# Mutating an antibody Fv against Protein L

The target is Protein L from Pseudomonadota, possibly a single domain of it: MAYYNDGKYLKQQTGAEFDVLHKPGQVAPHSGIYRCEVCSGSAVSTKGNPLPPQDHHEHRAYDNKPILWRLVVKAHYN

The starting Fv, numbered sequentially along each chain: VH: EVQLEESGPELVRPGTSVKISCKASGYISANTYIGWVKQRPGHGFEWIGDIELKLGYATNNEKFRGKAILTADTSSSTAYMQLSSLTSEDSAVYFCAREDLLYDPNIYWGQGTSVTVSS VL: DIVLTQAAFSNPVTLGASASISCRSSKSLSYSSSSSYFYWYLQKPGQSPQLLIYQASKLASGAPDRFSGSGSGTDFTLRISRVEAEDVGVYYCAQGYYYPETFGGGTKLEIK

This is the structural model for those sequences.
Amino acid sequence: MAYYNDGKYLKQQTGAEFDVLHKPGQVAPHSGIYRCEVCSGSAVSTKGNPLPPQDHHEHRAYDNKPILWRLVVKAHYN
Amino acid sequence: EVQLEESGPELVRPGTSVKISCKASGYISANTYIGWVKQRPGHGFEWIGDIELKLGYATNNEKFRGKAILTADTSSSTAYMQLSSLTSEDSAVYFCAREDLLYDPNIYWGQGTSVTVSS
Amino acid sequence: DIVLTQAAFSNPVTLGASASISCRSSKSLSYSSSSSYFYWYLQKPGQSPQLLIYQASKLASGAPDRFSGSGSGTDFTLRISRVEAEDVGVYYCAQGYYYPETFGGGTKLEIK
């Protein structure tokens, strides 16, 4: 999970890009914070660079399920 | 029941392009991926890339950059692969494979599309 | 790219006997047992590949329970407890642990 202090600096938004689960190593389509769907760990990734690979962490407590990344905070830039 | 249906066989000339389709049936989510795989006699299988069907996010094998372009039509649940600048080395059977991340560990394969490049 | 190397059978396989197919990866695919993105497929003559094993050791829906998978790291094994006539075909290991995804060269099972 990503931590934050004051929600007024975050804008809640809907969009299909927040629903996609990304495979480890897939090129990030947006800069932002991604959350592992299995264990809730977070990673920062930049658009155009690979998301963390499968050896980033292990899911022994979760039947060794694969890492899956979900965009949870999208960076906005004009 | 059929999960994937690929387009029919193609006989094409060198230097041209061909576009192969793969239609997914059943429930389609943001977690539905279509992968593309090339099989040639004596060369086994080569992974070309995959594409997420809702937003069209594609990942390509570097070996096929410039050769294969992956696209998706969300409204028809159809993935496409376009092969350009065809040579005899592109003659192969091309399979699509469906993966629904998180909830279905199975991987479903289409019937394959034969592409023959002949001068 | 990760190279998956499969050994050929030394001899044709006898109906009803057990068989094992090995697959060796050029790079370790896991820091724990039972790799997450390791697969076994069977391609029967004239057909598309059929998933047999996922996560190195888990039986796919629709695969006969006489198939089992084991291994981790660099060495993986598919085992068939009692070979049947319909098991004829080419067996492939595959990994999705590191891009690009790769396949082994195949192991042809023939019955004498």

Nothing here has been tested in the laboratory: all structures and effects on binding are a model's predictions.

## CDR-H3 and the VL loops

What does VH Leu102Arg do to the starting design?

Predicted binding is essentially unchanged, so the starting design remains the reference, the best so far. The leucine packs against the target's Leu21, Glu37 and Leu68. Arginine forms a salt bridge with Glu37, but gives up Leu68 and brings its positive charge near the target's Arg70. The gain and the costs may cancel.

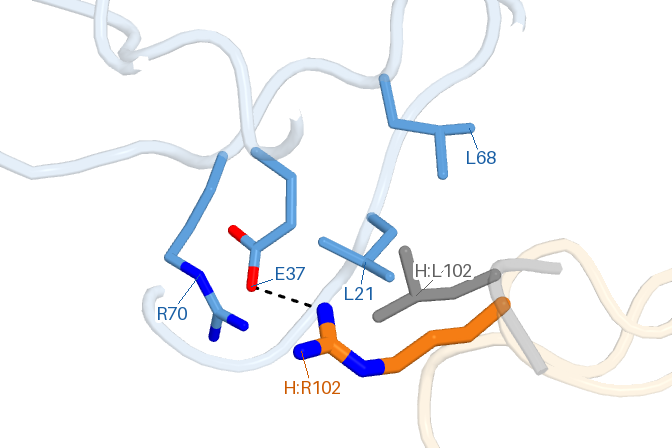
VH Leu102Arg, with the old side chain in gray, the new one in orange, and target Leu21, Glu37, Leu68 and Arg70 in blue. Here and below, any dashes link polar atoms that lie close in one sampled model; the discussion ignores those that don't recur across predictions.

How does VL Tyr37Phe/Tyr98Ile compare?

It scores about level with the reference and is not kept. VL Tyr37 rests on the target's Pro24 and Pro66 and hydrogen-bonds to the backbone of Ile67, while phenylalanine, lacking the hydroxyl, only packs on Gln54 and Pro66. At VL 98, isoleucine loses the tyrosine's hydrogen bond to target Asp55. Neither bond appears essential here.

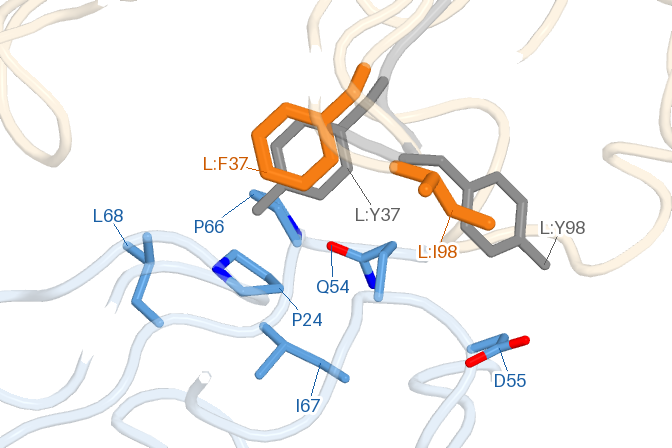
VL Tyr37Phe/Tyr98Ile, with target Pro24, Gln54, Asp55, Pro66 and Ile67.

## CDR-H2 and CDR-L1

What happens when VH Glu52Gln removes a charge?

Predicted affinity rises, and this variant becomes the reference. Both side chains pack on the target's Val20, but a neutral amide is plausibly easier to bury against a hydrophobic residue than a carboxylate. Contacts also shift elsewhere: VH Thr59 engages target Gln26 and Val27, including the latter's backbone, while VL loses its Lys58 salt bridge to target Asp63 and some packing on Asp55.

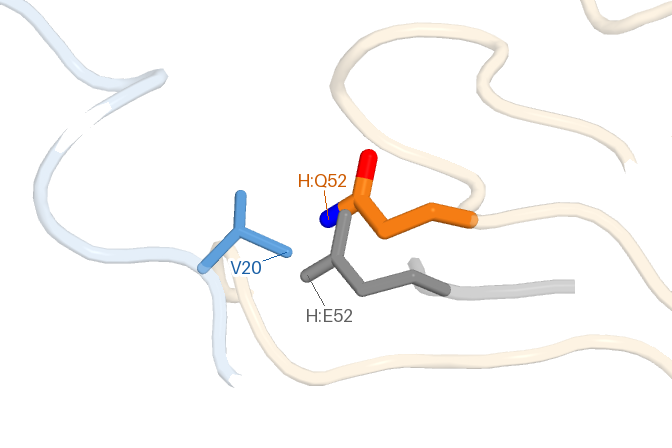
VH Glu52Gln beside target Val20.

And VH Ala58Ile, further along the same loop?

This mutation is expected to hurt and is dropped. Alanine and isoleucine alike only graze the target's Val27, so the added bulk finds nothing to pack against. Elsewhere, some contacts appear and a salt bridge between VL Lys27 and target Asp55 disappears. The local contacts do not explain the result.

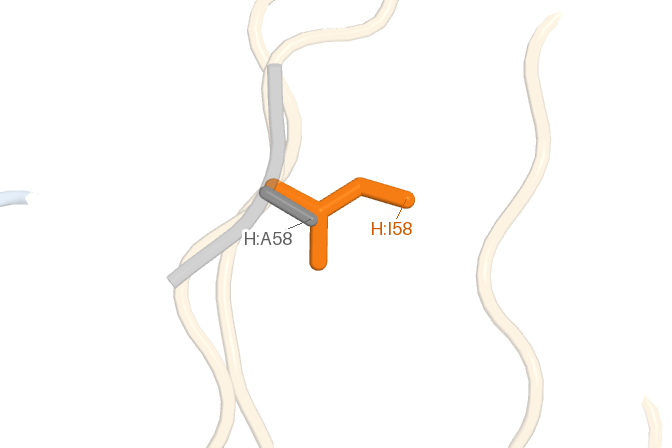
VH Ala58Ile, with no target residue close enough to be drawn.

What comes of pairing VH Asp50Ser with VL Tyr31Trp?

The variant scores below the reference, which stands. VH Asp50 only brushes the target's Gln26 in the reference, and serine makes no lasting contact. At VL 31, tryptophan packs on target Glu58 just as tyrosine does. The aspartate pairs with target Lys23 in the starting design, so its charge may still matter, but either mutation could be responsible.

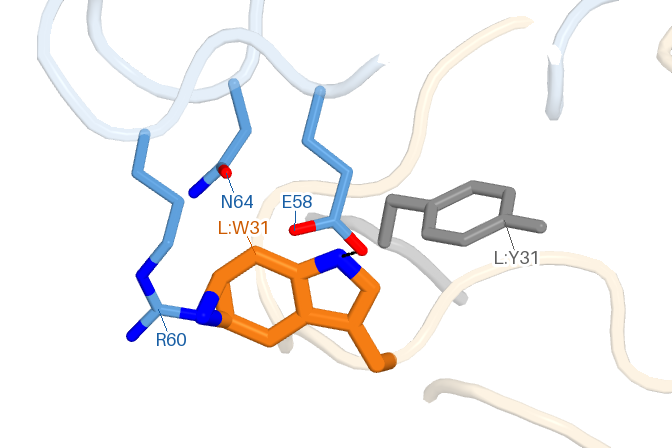
VL Tyr31Trp near target Glu58, Arg60 and Asn64, with the old binder laid onto the new pose.

## The aromatic side chains

How does VL Tyr37Trp fare?

It is expected to be a stronger binder and is carried forward as the reference. The tyrosine by now packs only on the target's Pro66, whereas tryptophan spans Lys23, Pro24, Pro66 and Leu68. Proline rings, a leucine and the hydrocarbon stem of a lysine make a good surface for a broad aromatic ring, which probably accounts for the gain.

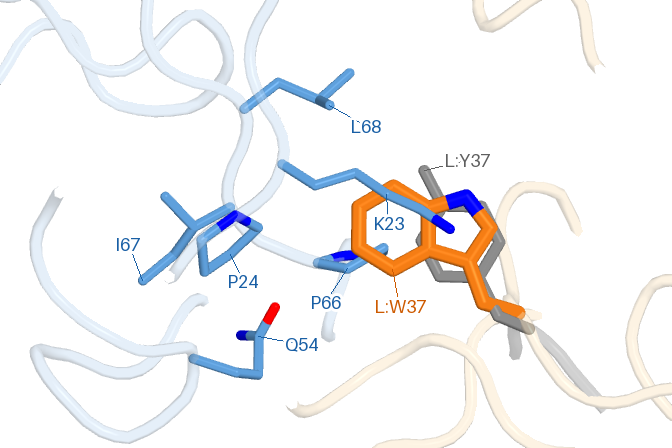
VL Tyr37Trp among target Lys23, Pro24, Pro66 and Leu68.

What is the effect of VH Tyr33His with VL Lys27Arg?

Predicted affinity falls sharply, and both are discarded. VH Tyr33 hydrogen-bonds to the backbone of the target's Leu21, and both packs on and hydrogen-bonds to Gln26. The shorter histidine keeps only the Leu21 bond. At VL 27, arginine retains the positive charge but hardly reaches target Asp55, lysine's salt-bridge partner. Each mutation removes an interaction, so the cost cannot be assigned to just one.

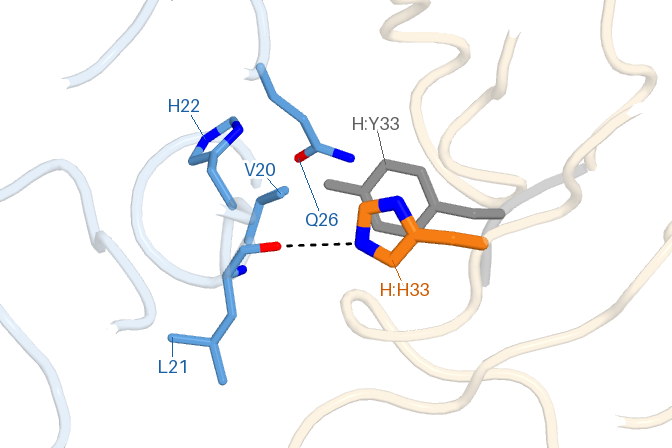
VH Tyr33His, with target Val20, Leu21, His22 and Gln26.

What about VH Tyr57Trp?

Predicted binding is greatly reduced, and the tyrosine stays. It packs on the target's Val20, His22 and Pro29 and hydrogen-bonds to His30. Tryptophan touches all of these and Glu17 too, but loses the hydrogen bond, while VH Leu55 loses its own contact with Glu17. The site seems to need tyrosine's shape and hydroxyl more than extra surface.

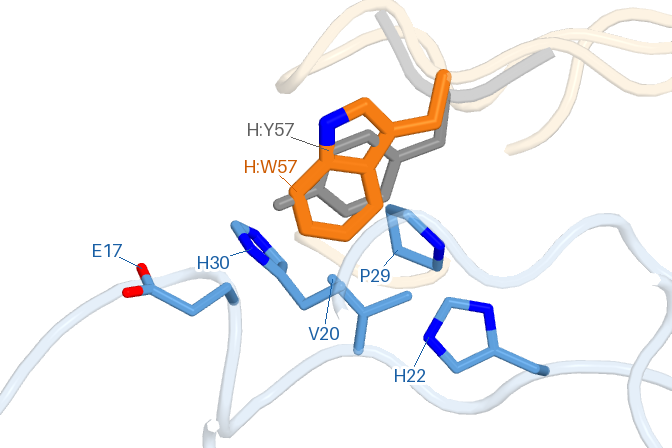
VH Tyr57Trp, with target Glu17, Val20, His22, Pro29 and His30.

## The edges of the interface

Where does VH Ala30Ile/Leu102Val rank?

It scores above the reference and replaces it. At VH 30, isoleucine packs on the target's Asp19 and Val20, as alanine does, and may cover them more fully. At VH 102, leucine's packing on target Leu21 dwindles to a glancing touch with valine. No new partner explains the improvement, and neither mutation is tried alone, so the credit belongs to the pair.

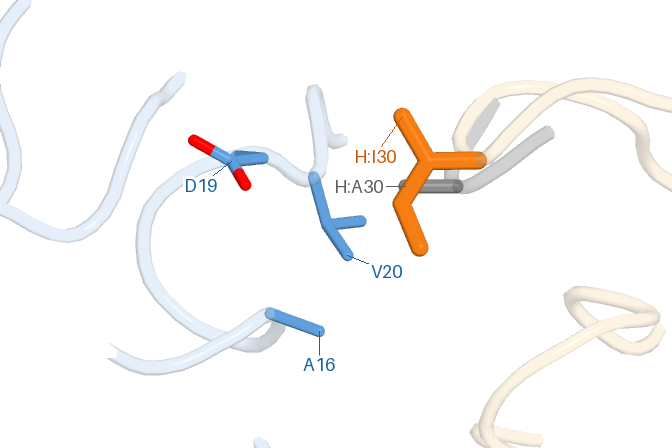
VH Ala30Ile beside target Ala16, Asp19 and Val20.

What follows from combining VH Val102Arg and VL Ser36Ala?

Predicted affinity falls, and the reference is retained. Arginine packs on the target's Leu21 more than valine does and forms a salt bridge with Glu37, but again lies close to Arg70. At VL 36, alanine packs on target Pro66 where serine has no steady partner. Meanwhile VL Lys27 loses its salt bridge to target Asp55, and VL Tyr31 and VL Ser32 lose hydrogen bonds to Asn64 and Asp63.

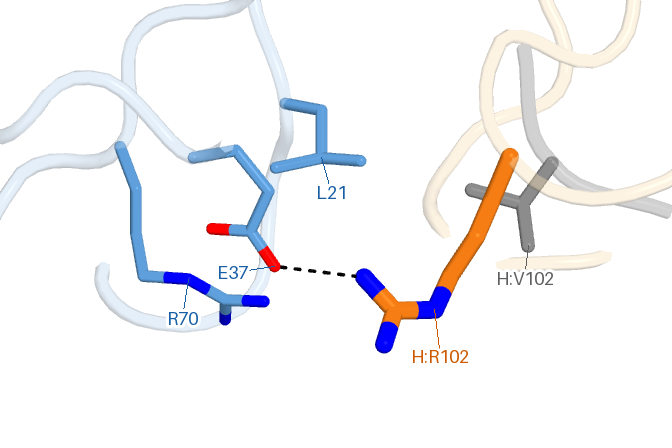
VH Val102Arg, with target Leu21, Glu37 and Arg70.

What does VL Ser32Gly/Tyr97Leu change?

It is expected to be a weaker binder and is set aside. VL Ser32 packs on the target's Asp63 and hydrogen-bonds to its side chain and backbone, while glycine merely skims Asn64. At VL 97, leucine keeps tyrosine's contact with target Gln54 but not Pro66. VL Ser34 also releases Asp63, and VL Trp37 leaves Pro24, suggesting that together the smaller residues loosen this side of the interface.

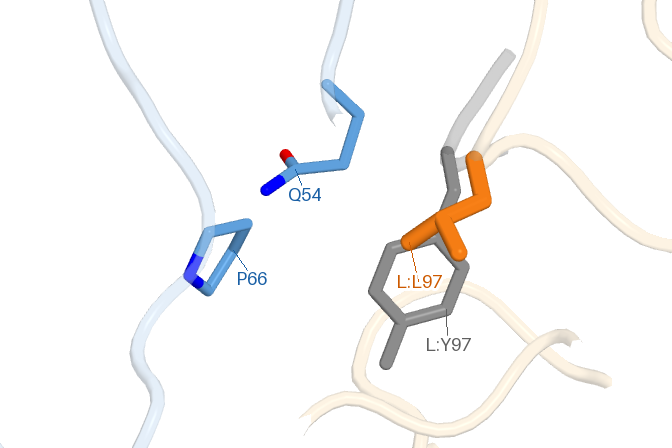
VL Tyr97Leu, with target Gln54 and Pro66.

How does VH Val102Arg behave on its own?

It is expected to hurt, so valine stays. Arginine again packs on the target's Leu21 and pairs with Glu37 near Arg70, and the same CDR-L1 bonds disappear, so those losses do not require VL Ser36Ala. Having been level with leucine earlier and now below valine, arginine seems to gain no net benefit from its salt bridge, perhaps because of the like charge next door.

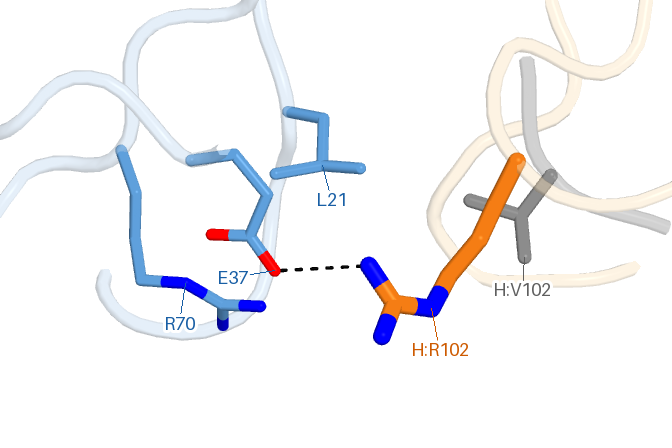
VH Val102Arg as a single mutation, near target Leu21, Glu37 and Arg70.

## Around the target's Lys23, His30 and Asp63

What happens with VL Gly96Trp?

Predicted binding is reduced, and the mutation is not adopted. Glycine's backbone hydrogen-bonds to the target's Lys23, and tryptophan replaces that bond with packing. VH Tyr33 also loses its bond to target Gln26, and CDR-L1 loses bonds to Asp63 and Asn64. The large ring probably crowds a site where the lysine is better served by a polar partner.

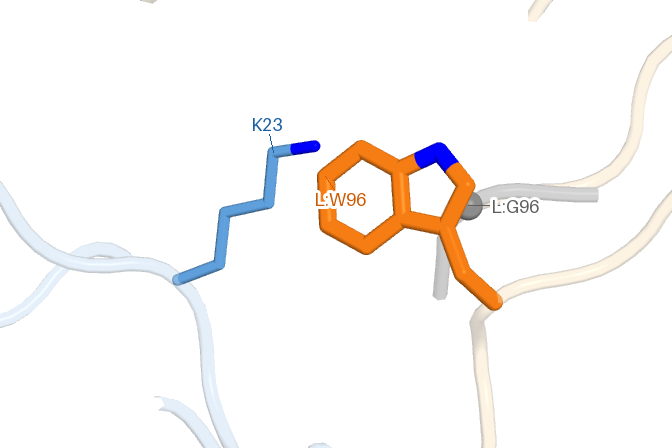
VL Gly96Trp beside target Lys23.

How does VH Tyr57His perform together with VL Ser33Asn?

The variant scores far below the reference and is dropped. Histidine keeps only the target's Pro29, giving up Val20, His22 and the hydrogen bond to His30. At VL 33, asparagine loses serine's bond to target Asp63, and the flanking serines lose bonds to it as well. Both sites may contribute, though the result fits the earlier sign that VH 57 needs tyrosine.

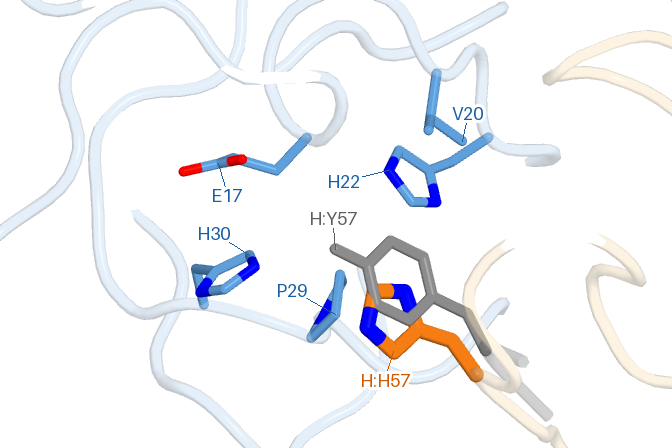
VH Tyr57His, with target Val20, His22, Pro29 and His30.

And VL Ser32Gly/Ser34Tyr?

Predicted affinity falls, so both serines remain. Each hydrogen-bonds to the target's Asp63. Glycine makes no steady contact, and tyrosine packs on Asn64 and Lys65 instead. The new packing apparently cannot make up for losing small hydroxyl groups placed around a carboxylate.

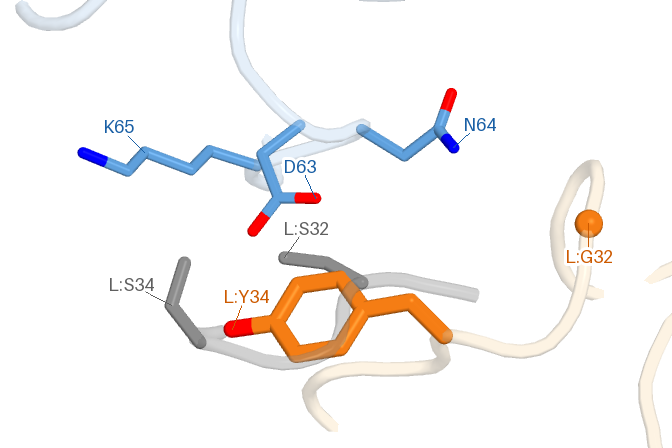
VL Ser32Gly/Ser34Tyr near target Asp63, Asn64 and Lys65, with the old binder laid onto the new pose.

What results from VH Tyr33Asn with VL Glu101Arg?

The pair is expected to weaken binding and is not kept. Asparagine loses tyrosine's hydrogen bonds to the target's Leu21 and Gln26, barely reaching the latter. At VL 101, a salt bridge with target Lys23 gives way to a positive charge beside that lysine. Either change could plausibly cause the decline.

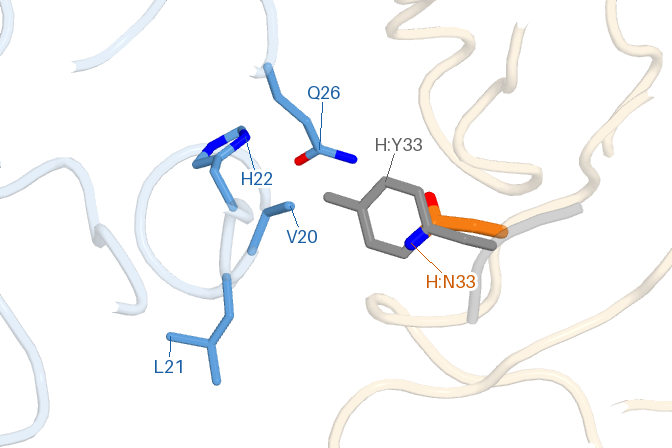
VH Tyr33Asn, with target Val20, Leu21, His22 and Gln26.

## What the target wants from a binder

The best design carries VH Ala30Ile/Glu52Gln/Leu102Val and VL Tyr37Trp. It scores far above the start, and its interface is predicted with confidence.

Its sequence is: VH: EVQLEESGPELVRPGTSVKISCKASGYISINTYIGWVKQRPGHGFEWIGDIQLKLGYATNNEKFRGKAILTADTSSSTAYMQLSSLTSEDSAVYFCAREDLVYDPNIYWGQGTSVTVSS VL: DIVLTQAAFSNPVTLGASASISCRSSKSLSYSSSSSWFYWYLQKPGQSPQLLIYQASKLASGAPDRFSGSGSGTDFTLRISRVEAEDVGVYYCAQGYYYPETFGGGTKLEIK

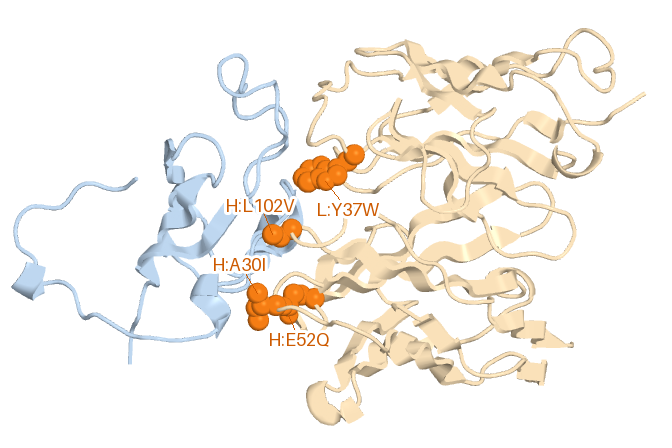
The final complex, with the target in pale blue, the binder in pale orange and the side chains that differ from the start as orange spheres.

The predictions favor polar partners for the target's Lys23: the acids VH Glu99 and VL Glu101, and the backbone of VL Gly96. They favor tryptophan at VL 37 over the target's Pro24, Pro66 and Leu68, and tyrosine at VH 57 to cover Val20, His22 and Pro29 while bonding to His30. Target Val20 suits uncharged neighbors such as VH Gln52 and VH Ile30, the latter supported only together with VH Val102.

Paired mutations also argue, less directly, for keeping VH Tyr33 against target Leu21 and Gln26, the serines at VL 32 to 34 around Asp63, and VL Lys27 opposite Asp55.

The predictions disfavor added bulk at VH 57, VH 58 and VL 96, and positive charge near the target's Lys23 or Arg70. A larger side chain is best placed where it covers nonpolar surface without giving up a well-placed polar bond.